User: The target is a putative heat shock protein 20 from Bodo saltans.

Target sequence: MKQMGGSSRYFAMTSSGWQPTTDVVQSERGYRVVTDLAGVKKDDIDVTMENNKLCISGNRPLPEWAQKDHSIVMNERGYGRFERCLQLPNAVQESTLRAALSDGVLEVTMDKIPTTTANTVRGANHIKID

Starting nanobody, numbered sequentially along the chain: EVQLVESGGGLVQPGGSLRLSCAASGRTSSIYVMAWFRQAPGQEREFVAGINRVFDRTLYADSVRGRFTNSRDNSKNTLYLQMNSLRAEDTAVYYCAAGRRASGRPSPDPSSYDYWGQGTLVTVSS

All structures and binding effects here are computed, and it would take experiments to confirm them. What does Tyr32→Asn/Ala102→Val do in the first round?

Reply: Predicted binding is greatly reduced, so the starting design remains the parent sequence. There, Tyr32 in CDR1 rests against the target's Met49, Glu94 and Leu97, while Ala102 in CDR3 lies against the target's Val47 and hydrogen-bonds to it backbone to backbone. The variant has no reliable pose. Losing the ring or crowding the backbone pairing could each be responsible.

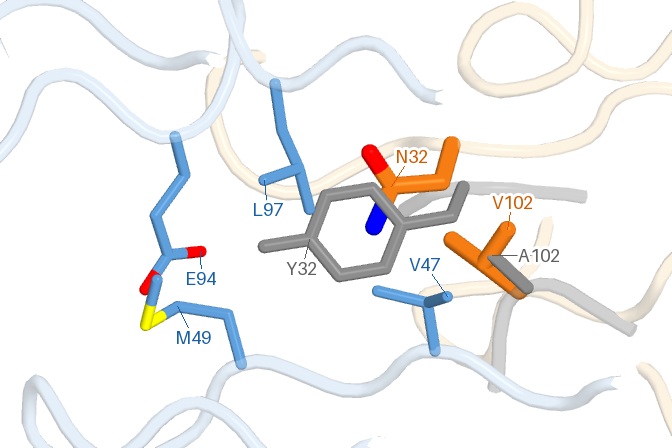
Tyr32→Asn/Ala102→Val beside the target's Val47, Met49, Glu94 and Leu97, with old side chains gray, new ones orange and target residues blue. In every panel, a dashed line is a polar contact in that particular model; the text counts only contacts that most of the models share.

User: What about Tyr32→Phe/Gly104→Ser?

Reply: This pair is predicted to weaken binding sharply and is dropped. Phenylalanine keeps the ring but lacks the hydroxyl, and serine adds a side chain where CDR3's Gly104 pairs with the backbone of the target's Ile45. No convincing complex emerges, and the two effects cannot be separated.

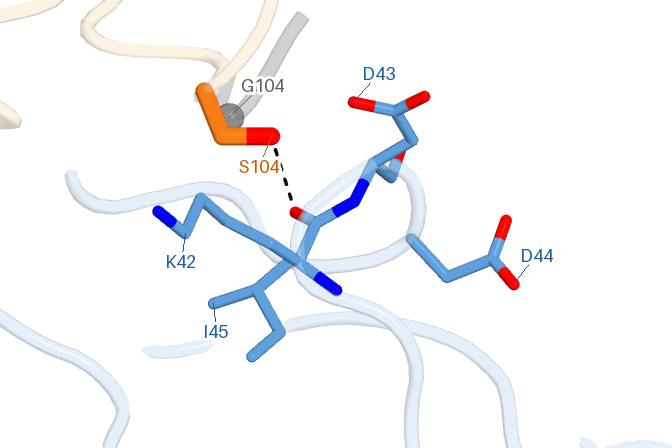
Gly104→Ser with the target's Lys42, Asp43, Asp44 and Ile45.

User: And Gly104→Ile alone?

Reply: Predicted binding is much reduced, and the edit is set aside. The parent sequence's backbone hydrogen bond to the target's Ile45 gives way to an uncertain pose. Glycine fits tight spaces and adopts backbone angles that other residues resist, so a branched side chain may prevent this close approach.

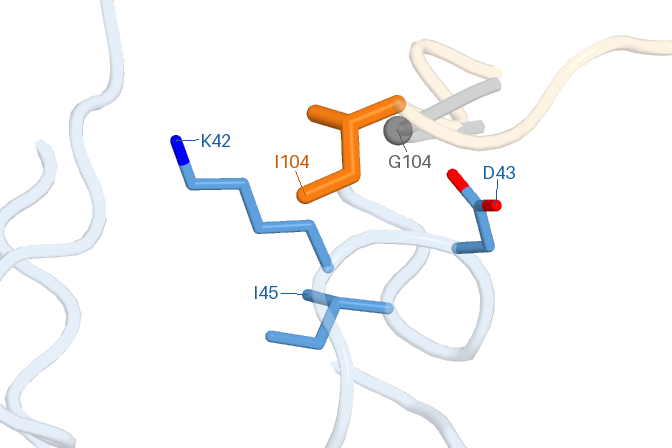
Gly104→Ile near the target's Lys42, Asp43 and Ile45.

User: How does Arg105→Tyr fare?

Reply: It is predicted to weaken binding substantially, so arginine stays. This CDR3 residue lies against the target's Asp43 and forms a salt bridge with it, whereas the tyrosine variant cannot be placed with confidence. A neutral, rigid ring probably suits that acidic loop less well than a flexible, positive side chain.

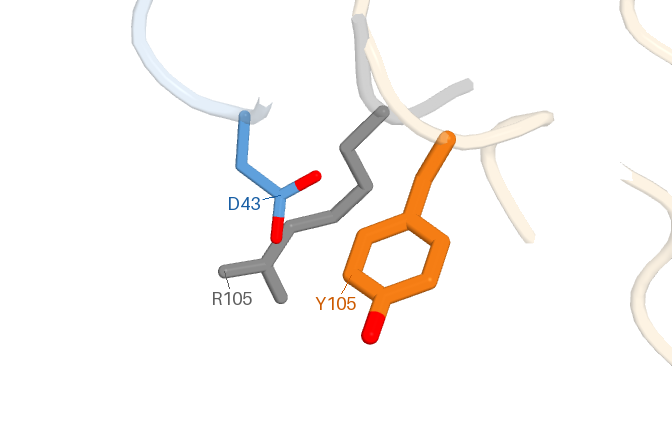
Arg105→Tyr and the target's Asp43.

User: What happens with Gly104→Asn?

Reply: Predicted binding is heavily reduced, leaving the parent sequence as it is. Again there is no dependable pose in place of the pairing with the target's Ile45. Asparagine is polar and tolerates many of glycine's unusual backbone angles, which suggests that the trouble may be simply having a side chain here.

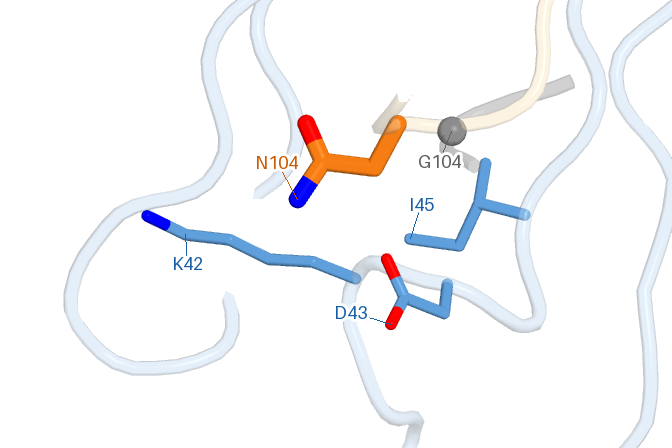
Gly104→Asn near the target's Lys42, Asp43 and Ile45.

User: What does Tyr113→Phe do?

Reply: Predicted binding is improved, and this variant becomes the parent sequence. Neither residue at this CDR3 position keeps steady contact with the target. Elsewhere, the binder's Ser29 gains a hydrogen bond to the target's Glu94, and its Tyr32 gains one to that residue's backbone. Removing the hydroxyl may let the loops settle differently, though the contacts do not show how.

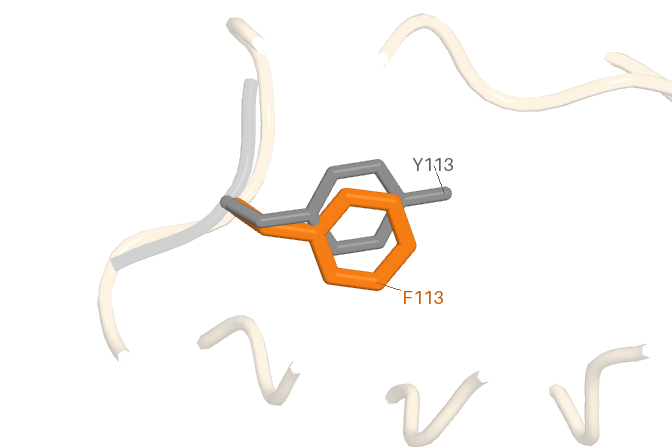
Tyr113→Phe, with no target residue near enough to draw.

User: And Ala102→Arg on that background?

Reply: The edit is predicted to weaken binding severely and is not kept. Alanine sits against the target's Val47 with their backbones bonded, but with arginine no trustworthy pose is found. A long, charged side chain probably fits poorly at such a close, nonpolar contact, consistent with the earlier valine-containing variant.

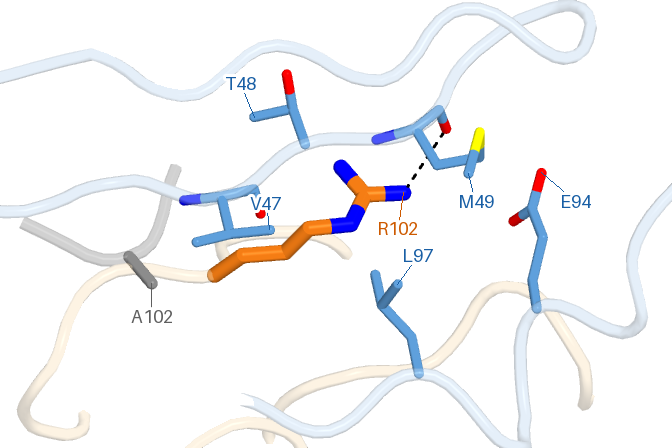
Ala102→Arg with the target's Val47, Thr48, Met49, Glu94 and Leu97.

User: The next round is Arg101→Lys/Ser103→Thr. What is the result?

Reply: Predicted binding is improved, and both CDR3 edits join the parent sequence. Lysine lies against the target's Asp46 and Thr48 as arginine does, and threonine preserves serine's hydrogen bond to Asp46. A positive charge and a hydroxyl thus remain beside the acid. Threonine favors extended backbones and might steady this stretch along the target's strand, but the contacts are the same and neither edit can be credited alone.

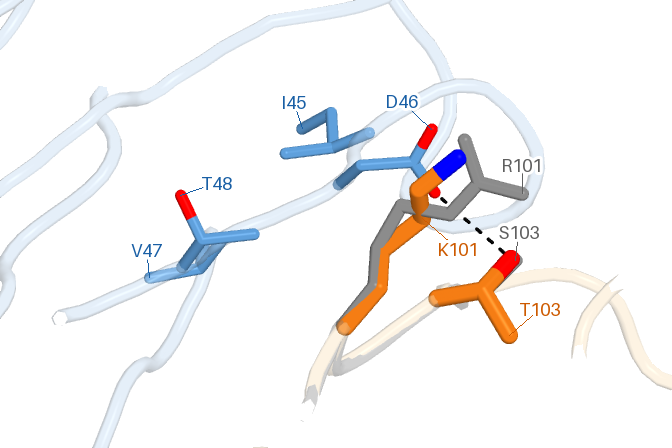
Arg101→Lys/Ser103→Thr along the target's Ile45, Asp46, Val47 and Thr48.

User: What about Ser30→Val/Arg57→Asn?

Reply: Together they are predicted to weaken binding, so neither is retained. In CDR1, valine touches the target's Glu94 as serine does. In CDR2, Arg57 forms a salt bridge with the target's Asp43 and lies against the like-charged Lys42, while asparagine only grazes Lys42. The binder's Ser29 also loses its backbone bond to the target's Ser95, although its Arg105 gains a salt bridge with the target's Asp44. The lost contacts may outweigh that gain, or a nonpolar valine may suit Glu94 poorly.

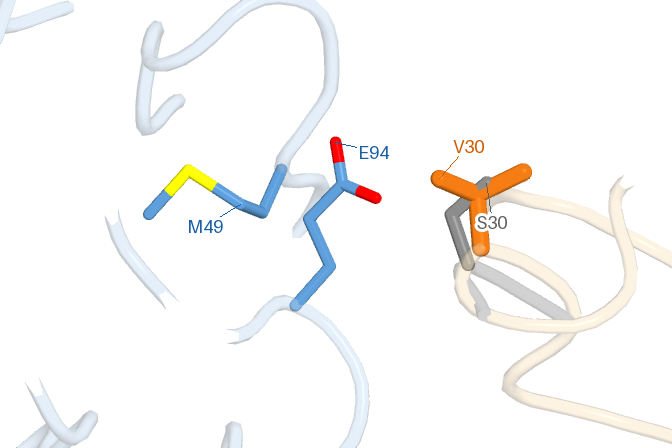
Ser30→Val beside the target's Met49 and Glu94.

User: How does Arg53→Ser/Gly104→Glu turn out?

Reply: Predicted binding is greatly reduced, and the pair is discarded. Arg53 in CDR2 rests on the target's Ser95, whereas serine merely brushes the target's Arg98. Glu104 lies against the target's Lys42, but the backbone bond to Ile45 is gone. The binder's Arg57 and Pro106 also lose their contacts with the target's Asp43. The other Gly104 variants suggest that glutamate could account for the drop, though a contribution from Ser53 cannot be excluded.

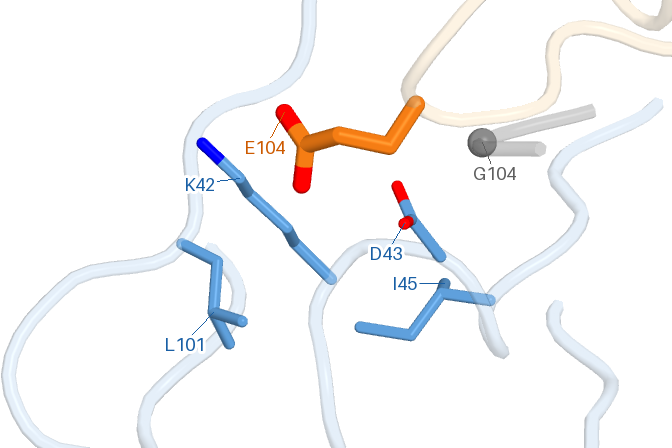
Gly104→Glu with the target's Lys42, Asp43, Ile45 and Leu101.

User: And Tyr32→Met/Val54→Met/Ala102→Phe?

Reply: The combination is predicted to weaken binding drastically and goes no further. In the parent sequence, Tyr32 covers the target's Met49 and Leu97 and bonds to the Glu94 backbone. Val54 in CDR2 nestles against the target's Leu97, Arg98 and Ala99, pairing with the Ala99 backbone, and Ala102 pairs with the target's Val47. The variant yields no reliable pose. All the replacements are hydrophobic, so shape and hydrogen bonding probably matter too, but no single edit can be blamed.

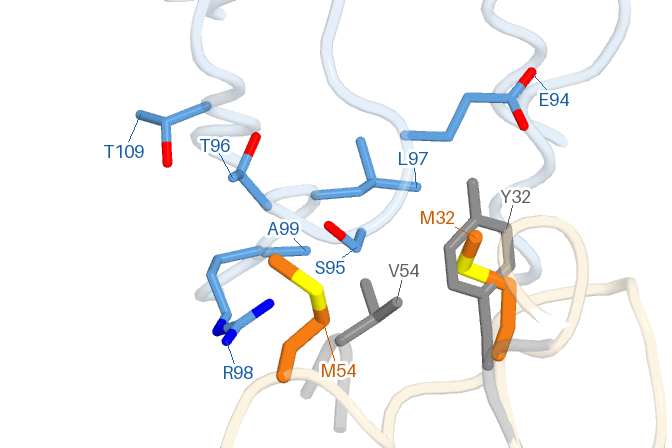
Tyr32→Met/Val54→Met, laid onto the parent sequence's pose, near the target's Glu94, Ser95, Leu97, Arg98 and Ala99.

User: What does Thr58→Ile do?

Reply: Predicted binding is essentially unchanged, and the parent sequence keeps threonine. Neither side chain at this CDR2 position makes lasting contact with the target, which may be why exchanging a polar branched residue for a nonpolar one matters so little.

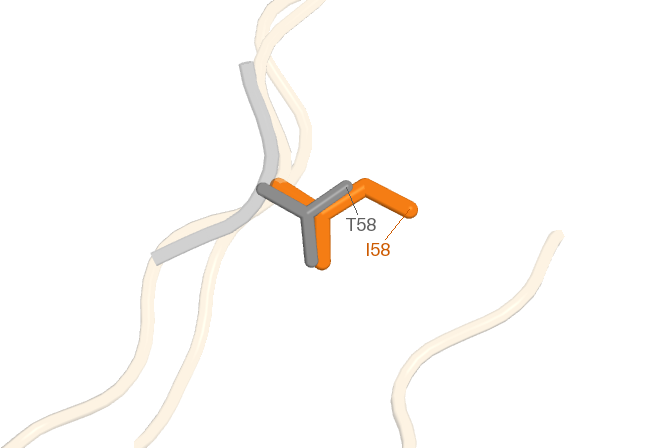
Thr58→Ile, with no target residue close enough to show.

User: And Arg105→Lys?

Reply: This edit is predicted to strengthen binding and enters the parent sequence. By now Arg105 only skims the target's Asp43, and lysine does the same, while the binder's Arg53 gains a hydrogen bond to the backbone of the target's Ser95. Unlike tyrosine, lysine keeps a flexible positive charge near the acidic loop. The local contacts do not explain its advantage over arginine.

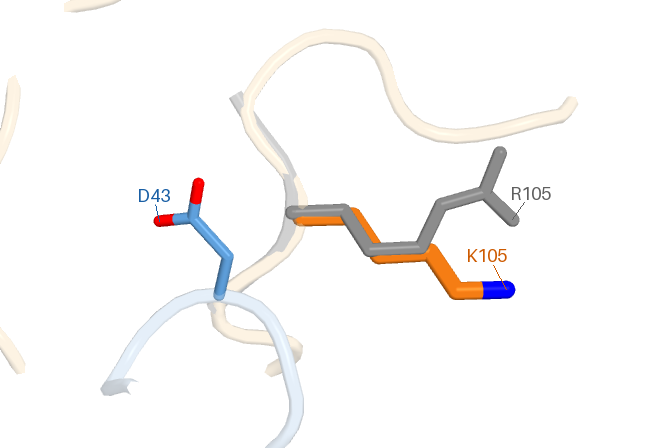
Arg105→Lys and the target's Asp43.

User: What comes of Thr103→Asp?

Reply: Predicted binding is sharply reduced, so threonine stays. Its hydrogen bond to the target's Asp46 is replaced by two negative charges close together. Serine and threonine can both donate a hydrogen bond to that carboxylate, whereas aspartate normally cannot and probably repels it.

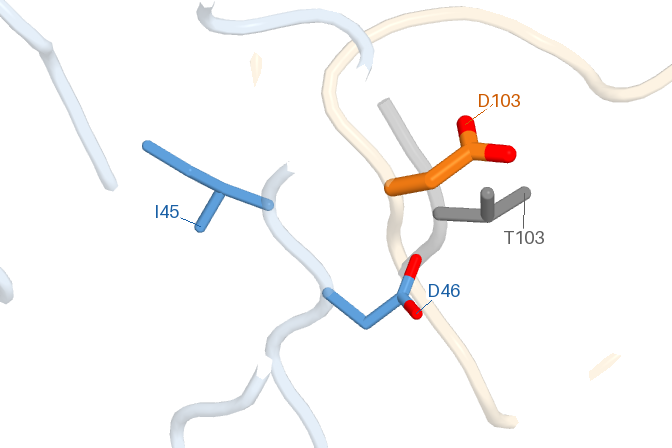
Thr103→Asp beside the target's Ile45 and Asp46.

User: How about Val54→Ile?

Reply: Predicted binding is reduced by a wide margin, and valine is retained. Isoleucine keeps the contacts with the target's Leu97, Arg98 and Ala99, including the backbone pairing. Elsewhere, the binder's Arg53 bonds to the target's Leu97 backbone, its Lys101 forms a salt bridge with the target's Asp46, and its Gly104 backbone bonds to Asp46 too. However, the binder's Tyr32 loses both its packing and its hydrogen bond with the target's Glu94. The extra carbon may shift the binder out of its fit, though the contacts do not clearly explain so large a drop.

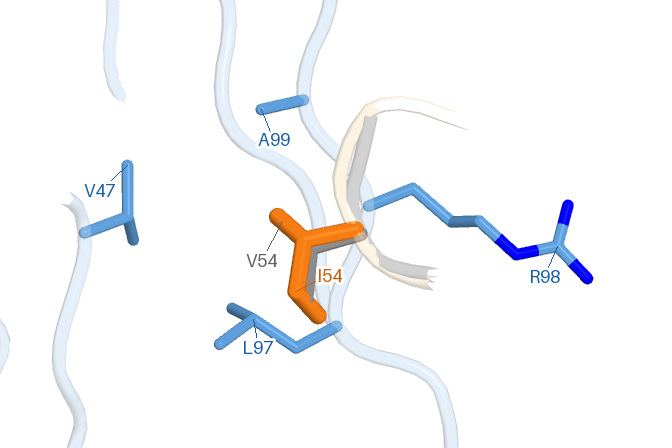
Val54→Ile against the target's Val47, Leu97, Arg98 and Ala99.

User: And Val54→Gln?

Reply: Glutamine is predicted to weaken binding greatly and is left out. Valine's snug contact with the target's Leu97, Arg98 and Ala99 gives way to an unresolved pose. Together with the isoleucine and methionine variants, this suggests little room for anything larger than valine, polar or not.

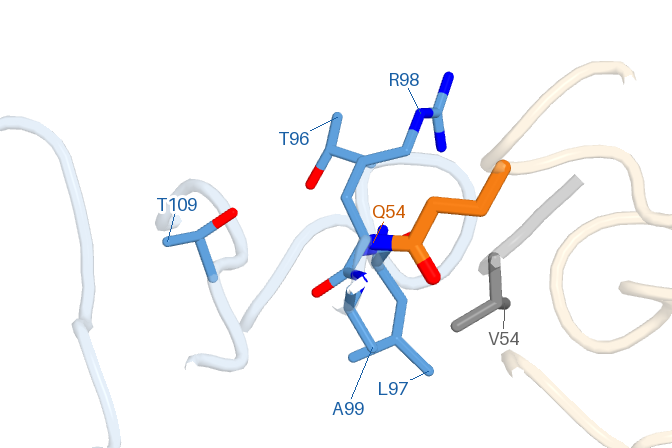
Val54→Gln, laid onto the parent sequence's pose, near the target's Thr96, Leu97, Arg98 and Ala99.

User: What does Ser30→Asn/Thr58→Ile/Pro106→Ser do?

Reply: Predicted binding is improved, and all three edits pass into the parent sequence. Asn30 lies against the target's Glu94 as serine does, and Ile58 has no steady target contact. In CDR3, Pro106 simply rests on the target's Asp43, whereas serine hydrogen-bonds to it through both backbone and side chain, although the binder's Arg57 loses its salt bridge there. Serine supplies an amide hydrogen and a hydroxyl that proline lacks, a plausible source of the gain. Thr58→Ile alone makes little difference, but the other two edits are never separated.

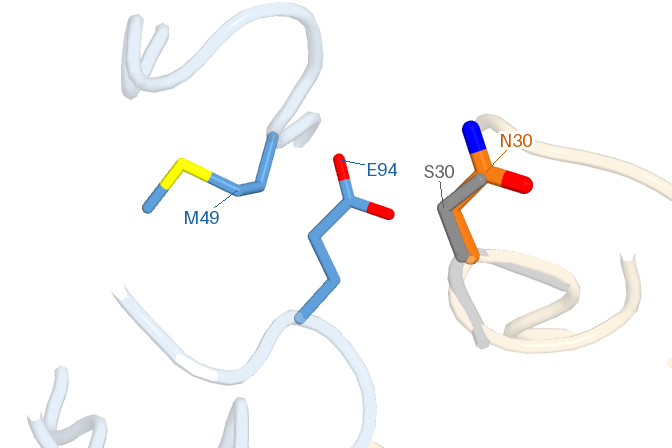
Ser30→Asn beside the target's Met49 and Glu94.

User: And Ser29→Gly?

Reply: Predicted binding is about the same, so serine stays. Glycine gives up this CDR1 residue's hydrogen bond to the target's Glu94 but keeps the backbone pairing with Ser95. The hydroxyl therefore seems to contribute little.

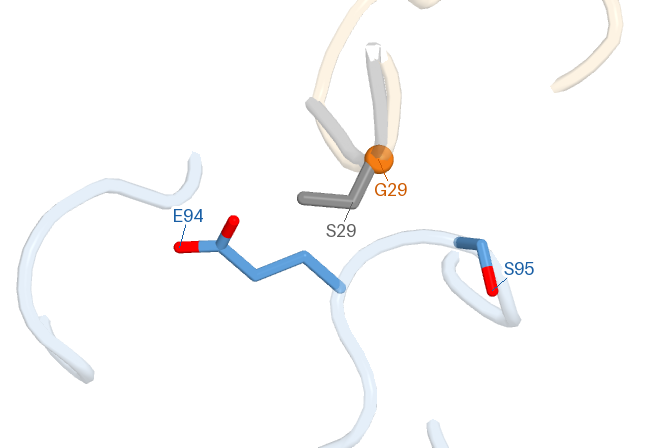
Ser29→Gly with the target's Glu94 and Ser95.

User: Which design comes out best overall?

Reply: It is the one carrying Ser30→Asn/Thr58→Ile/Arg101→Lys/Ser103→Thr/Arg105→Lys/Pro106→Ser/Tyr113→Phe. Its predicted binding is greatly improved over the start, and its interface is modelled with confidence.

Final sequence: EVQLVESGGGLVQPGGSLRLSCAASGRTSNIYVMAWFRQAPGQEREFVAGINRVFDRILYADSVRGRFTNSRDNSKNTLYLQMNSLRAEDTAVYYCAAGRKATGKSSPDPSSFDYWGQGTLVTVSS

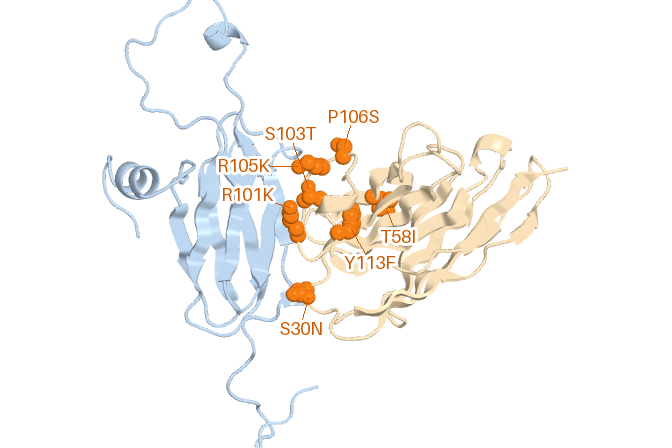
The whole final complex, with the target pale blue, the binder pale orange and the side chains that differ from the start as orange spheres.

User: What does this target want from a binder?

Reply: The predictions favor a CDR3 that runs backbone to backbone along the target's strand at Ile45 and Val47, with glycine at binder position 104 and a small alanine at 102. Around that pairing, they favor positive charges and hydrogen-bond donors facing the target's acids: Lys101 and Thr103 at Asp46, and Lys105 and Ser106 near Asp43. In the final model, the binder's Arg100 also forms a salt bridge with the target's Glu50.

In CDR2, they favor a compact Val54 against the target's Leu97 to Ala99. Beside it, the binder's Phe55 covers the target's Lys42, Val47, Ala99 and Leu106, though no edit tests it. In CDR1, Tyr32 offers a ring to the target's Met49 and Leu97 and a hydrogen bond to the Glu94 backbone. Every variant replacing it fares much worse, but always with other edits present. Binder positions 29 and 58 appear more tolerant, and Phe113 seems to help indirectly.

The predictions argue against any side chain at binder position 104, extra bulk at 54 or 102, a negative charge at 103 and tyrosine at 105. They favor keeping the backbone pairings closely fitted and adjusting the polar residues around them.